The target is the CUB domain of human seizure protein 6 homolog.

Target sequence: CSGEITDSAGVVLSPNWPEPYGRGQDCIWGVHVEEDKRIMLDIRVLRIGPGDVLTFYDGDDLTARVLGQYSGPRSHFKLFTSMADVTIQFQSDPGTSVLGYQQGFVIHFFEV

Starting minibinder sequence: GKEEIEEMIRELEDIKRRLSRIYKRVGPKVSADPRSQDLIDIYVEVAVTIQDIINAIMLLEAQ

Every structure and binding outcome here comes from prediction, and none has been measured.

## Position 58

What happens when binder methionine 58, in helix 2, changes to arginine?

Predicted binding stays about the same. Met58 has no lasting contact with the target, while arginine reaches target Leu99 to no apparent benefit. The starting design remains the current lead.

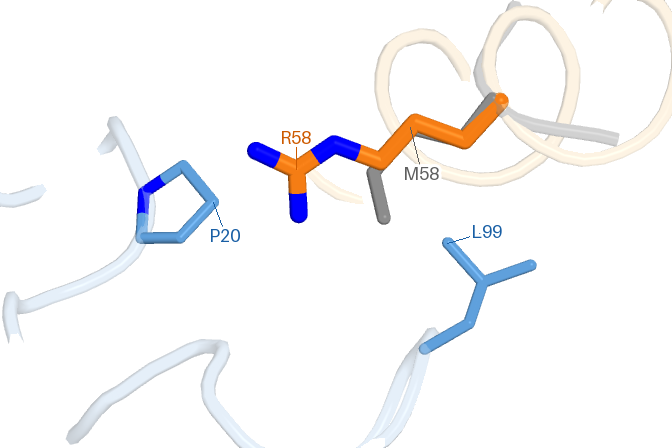
Methionine 58 (gray) to arginine (orange), with target Pro20 and Leu99 (blue). The close-ups each come from a single predicted structure, whose polar contacts are dashed; the text follows the consensus of the predictions, so the two can differ.

## An acid at position 47

How does changing alanine 47 to glutamate, midway along helix 2, affect the binder?

It is expected to hurt badly. Ala47 rests against target Trp17, and with glutamate there the binder cannot be placed reliably. A larger, charged side chain probably fits poorly beside that ring, and alanine stays.

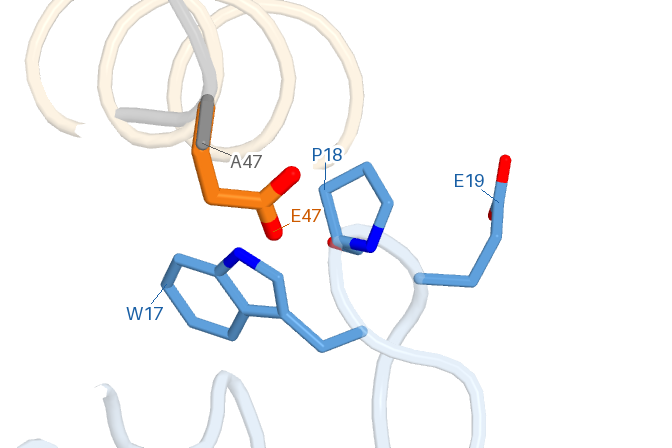
Alanine 47 to glutamate, overlaid on the earlier pose, with target Trp17, Pro18 and Glu19.

## Glycine at position 47

What about alanine 47 to glycine?

This substitution is expected to help greatly, and the mutant becomes the current lead. Gly47 only grazes target Trp17 and Pro18, but binder Tyr23 and Tyr43 now both meet Trp17, and binder Arg35 reaches target Ala9. Removing the methyl group seems to let the surrounding residues settle closer.

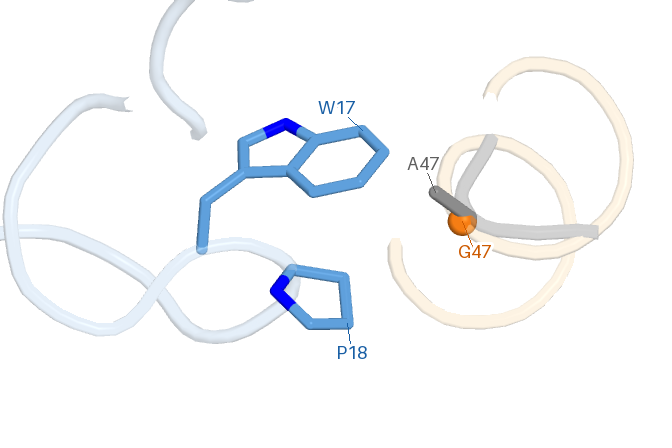
Alanine 47 to glycine, beside target Trp17 and Pro18.

## Position 50

Does changing isoleucine 50 to asparagine in helix 2 matter?

Yes, it is expected to hurt, so isoleucine stays. Both side chains touch target Pro18, but a polar amide is probably a poorer partner for that nonpolar ring. Target Trp17 also loses its contact with binder Tyr43, while gaining one with binder Val48 and a hydrogen bond from binder Tyr23.

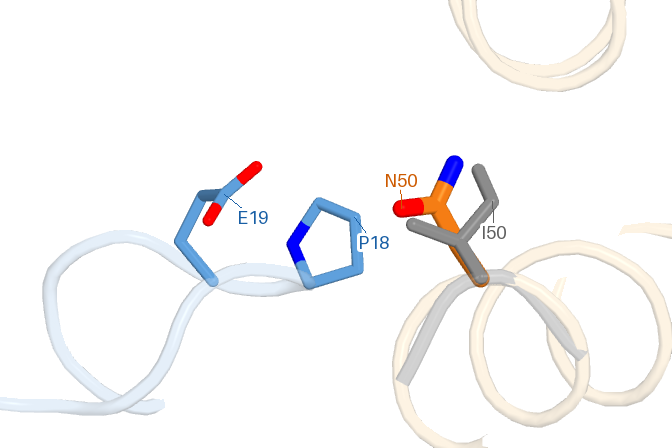
Isoleucine 50 to asparagine, near target Pro18 and Glu19.

## A ring at position 47

How does the binder respond to changing glycine 47 to tyrosine?

Predicted binding suffers severely, and glycine is kept. Where Gly47 brushes target Trp17 and Pro18, there is presumably no room for an aromatic ring, and the mutant has no dependable modelled position on the target.

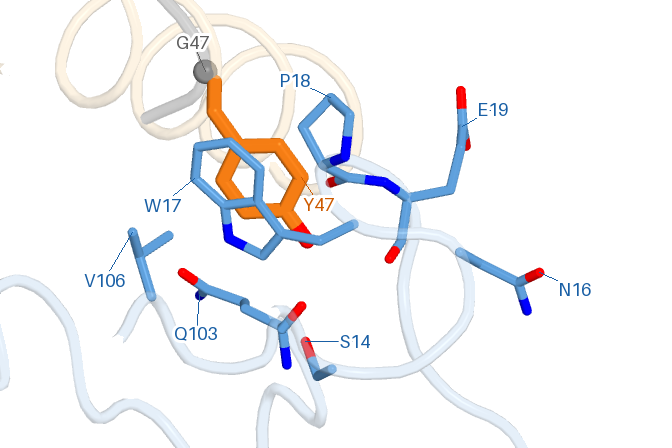
Glycine 47 to tyrosine, overlaid on the earlier pose, among target residues including Asn16, Trp17, Pro18 and Gln103.

## Position 35

What does changing arginine 35 to valine do in the binder's loop?

It is expected to hurt a great deal, and the current lead stands. Arg35 lies against target Ala9 and Phe110 and hydrogen bonds to the backbone of target Ser8 and Glu111. Valine, short and unable to form side-chain hydrogen bonds, keeps none of this. A new hydrogen bond from binder Tyr23 to target Trp17 apparently cannot compensate.

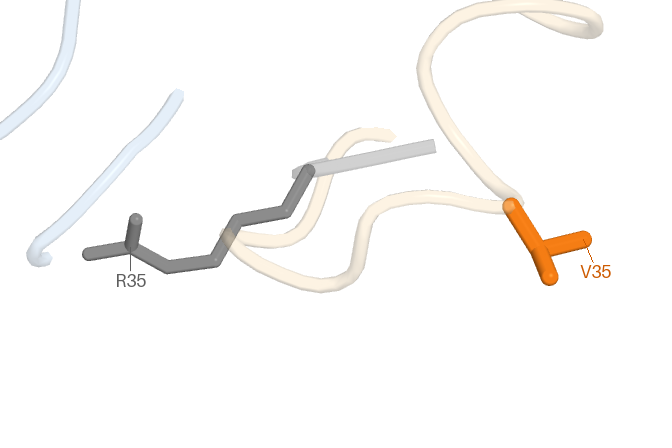
Arginine 35 to valine, with the earlier binder overlaid on the new pose and no target residue near enough to draw.

## Positions 41 and 43

What comes of changing aspartate 41 to asparagine and tyrosine 43 to phenylalanine, both in helix 2?

Together they are expected to help, and both enter the current lead. Asn41 replaces a salt bridge to target Arg44 with a hydrogen bond. Phe43 keeps tyrosine's contacts with target Leu13 and Trp17, a nonpolar patch that may suit a ring without a hydroxyl. Neither substitution is tested alone, so neither can take the credit.

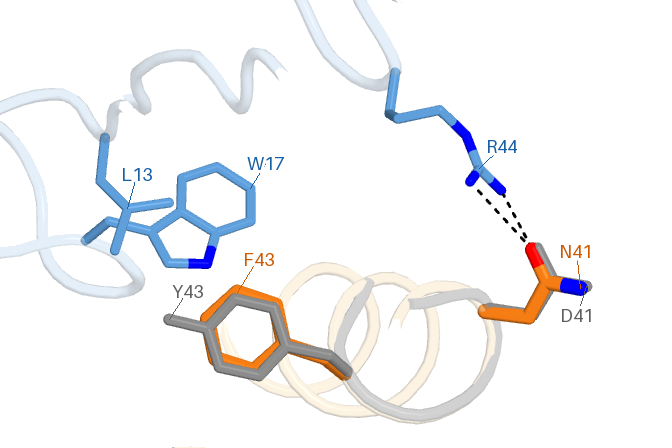
Aspartate 41 to asparagine and tyrosine 43 to phenylalanine, with target Leu13, Trp17 and Arg44.

## Position 51

What is the effect of changing glutamine 51 to alanine in helix 2?

The substitution is expected to help, making this mutant the current lead. Gln51 touches target Trp17, Pro18 and Gln103 and hydrogen bonds to the Gln103 backbone, whereas alanine only touches Gln103. Binder Asp52 takes over from Asn55 in hydrogen bonding to that same target residue. The contacts alone do not explain the gain, though a small side chain may ease crowding.

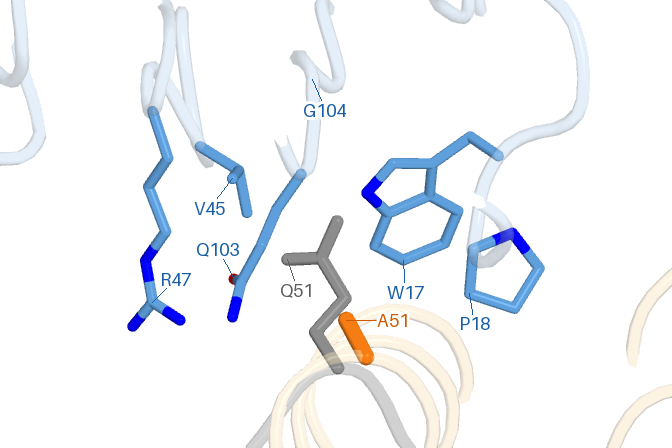
Glutamine 51 to alanine, with target residues including Trp17, Pro18, Arg47 and Gln103.

## Positions 44 and 54

How does helix 2 take valine 44 to leucine together with isoleucine 54 to glutamate?

The pair is expected to hurt and is set aside. Leu44 keeps valine's contact with target Arg44 and adds target Val106. Ile54 lies against target Glu19 and Pro20; glutamate still touches Pro20 but brings its negative charge close to Glu19. Binder Ala51 gains target Pro18, while binder Tyr23 loses its hydrogen bond to the target's Trp17 backbone. Repulsion is a plausible cause, but leucine's bulk may also contribute.

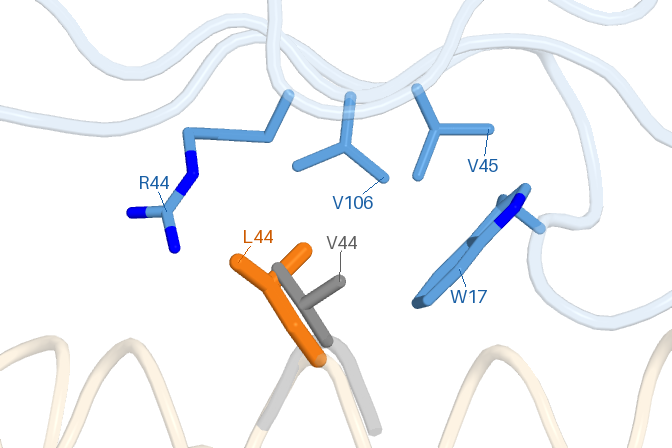
Valine 44 to leucine, with target Trp17, Arg44, Val45 and Val106.

## A branched chain at position 47

What if binder glycine 47 changes to isoleucine?

A large loss of binding is expected, so glycine stays. Isoleucine makes fuller contact with target Trp17 and Pro18, but the binder shifts. Its Lys16 and Ser20 meet Pro18, its Tyr23 trades Pro18 and the Trp17 backbone hydrogen bond for target Leu13, and its Pro34 leaves target Ala9. Even a nonpolar side chain seems to act as a wedge here.

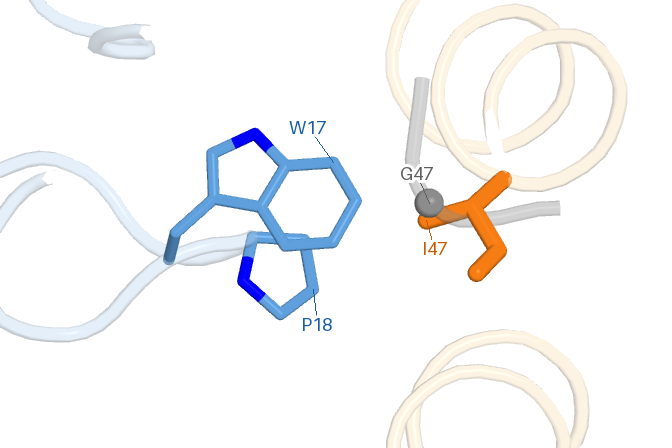
Glycine 47 to isoleucine, beside target Trp17 and Pro18.

## Position 55

Does changing asparagine 55 to glutamine in helix 2 alter the outlook?

No real difference is expected, and the current lead holds. Asn55 only skims target Gln103, while the longer glutamine hydrogen bonds to it and touches target Gly100. A polar contact like this may gain little over contact with water.

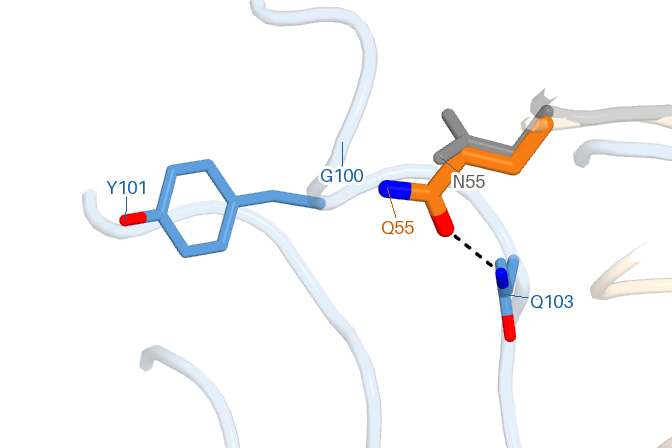
Asparagine 55 to glutamine, with target Gly100, Tyr101 and Gln103.

## Positions 23 and 40

What follows from tyrosine 23 to leucine in helix 1, combined with isoleucine 40 to phenylalanine in helix 2?

The combination is predicted to be about neutral and is not kept. Leu23 retains target Pro18 but gives up tyrosine's packing and backbone hydrogen bond with target Trp17. Ile40 touches only target His108, whereas phenylalanine also reaches target Val11, Arg44 and Val106. A loss and a gain may cancel, or both may be minor.

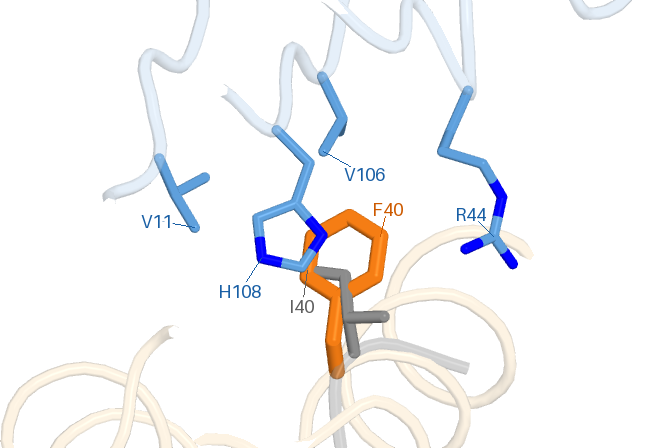
Isoleucine 40 to phenylalanine, with target Val11, Arg44, Val106 and His108.

## Positions 40 and 51

How do isoleucine 40 to asparagine and alanine 51 to glutamine fare together in helix 2?

They are expected to hurt, and neither is carried forward. Asn40 still touches target His108, but binder Pro34 loses its backbone hydrogen bond to that residue. Gln51 adds packing with target Trp17 and hydrogen bonds to target Arg47 and the backbone of Pro18 and Gln103, while binder Asp52 loses its bond to Gln103. The result fits the earlier preference for Ala51, though Asn40 may share the blame.

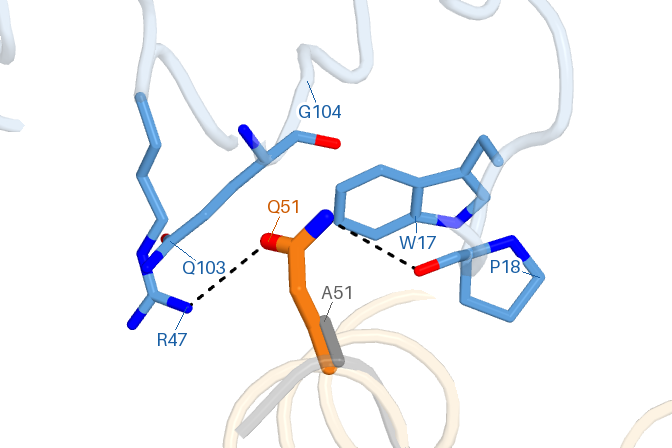
Alanine 51 to glutamine, with target Trp17, Pro18, Arg47, Gln103 and Gly104.

## Positions 35 and 52

What about arginine 35 to methionine in the loop, with aspartate 52 to alanine in helix 2?

This mutant is expected to bind less well than the current lead, which stays. Met35 preserves the contacts with target Ala9 and Phe110 but loses arginine's hydrogen bonds to the target backbone. Ala52 gives up both a salt bridge to target Arg47 and a hydrogen bond to target Gln103. Either polar loss could account for the decline.

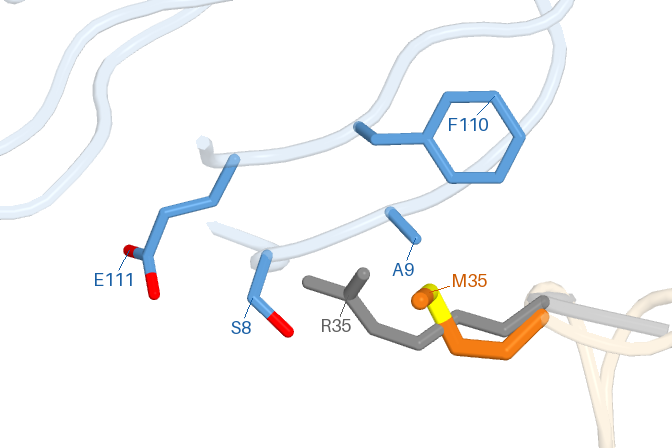
Arginine 35 to methionine, with target Ser8, Ala9, Phe110 and Glu111.

## Positions 35 and 51

Where do arginine 35 to lysine in the loop and alanine 51 to glutamate in helix 2 leave the binder?

The two are expected to hurt sharply and are dropped. Lys35 keeps the positive charge and still touches target Ala9 and Phe110, but lacks the hydrogen bonds to target Ser8 and Glu111. Glu51 adds contact with target Trp17 and a salt bridge to target Arg47, while binder Asp52 loses its bond to target Gln103. Missing hydrogen bonds, crowding at position 51 or both may be responsible.

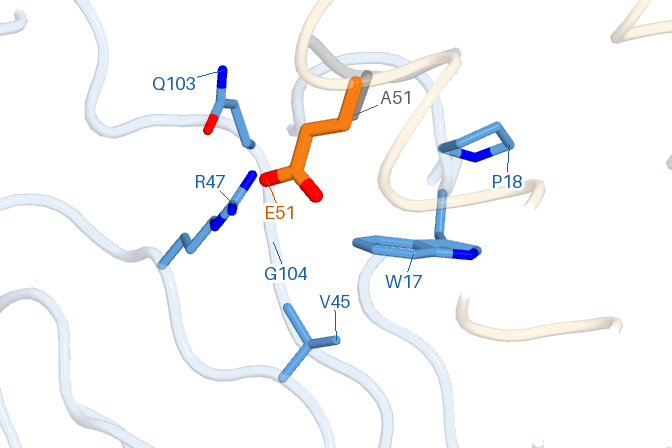
Alanine 51 to glutamate, with target residues including Trp17, Arg47 and Gln103.

## Position 37

Does changing glutamine 37 to threonine, early in helix 2, make a difference?

Binding is expected to stay much as it is, and glutamine remains. Gln37 makes only glancing contact with target Arg44, His108 and Phe110, and threonine makes none that lasts, so there is probably little to lose.

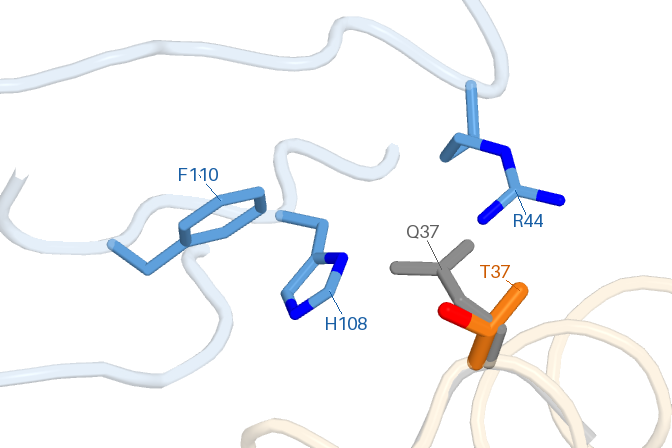
Glutamine 37 to threonine, near target Arg44, His108 and Phe110.

## The overall picture

Which design comes out best?

It carries aspartate 41 to asparagine, tyrosine 43 to phenylalanine, alanine 47 to glycine and glutamine 51 to alanine. It is predicted to bind far better than the starting design, with a confidently modelled interface.

Its sequence: GKEEIEEMIRELEDIKRRLSRIYKRVGPKVSADPRSQDLINIFVEVGVTIADIINAIMLLEAQ

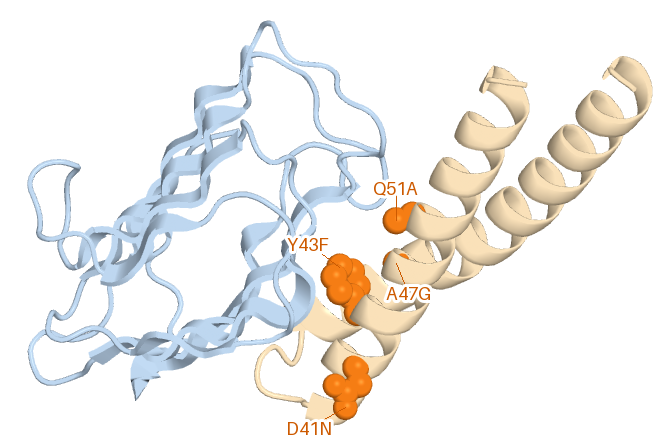
The whole final complex, with the target pale blue, the binder pale orange and side chains that differ from the start as orange spheres.

What does this target want from a binder?

The predictions favor a helix that leaves room for target Trp17 and Pro18. That means glycine at binder position 47, where every alternative tried does far worse, and alanine over glutamine at 51. Around them, they favor nonpolar Ile50 against target Pro18, and Phe43 against target Leu13 and Trp17 in combination with Asn41 at target Arg44. In the binder's loop they favor Arg35, the only residue tried there that both packs against the target and hydrogen bonds to its backbone.

Paired substitutions suggest, less firmly, keeping binder Asp52 opposite target Arg47, keeping position 40 nonpolar, and avoiding an acid at 54 near target Glu19. The substitutions tried at binder positions 37, 55 and 58 matter little. Above all, the predictions argue against adding bulk at position 47 or giving up Arg35.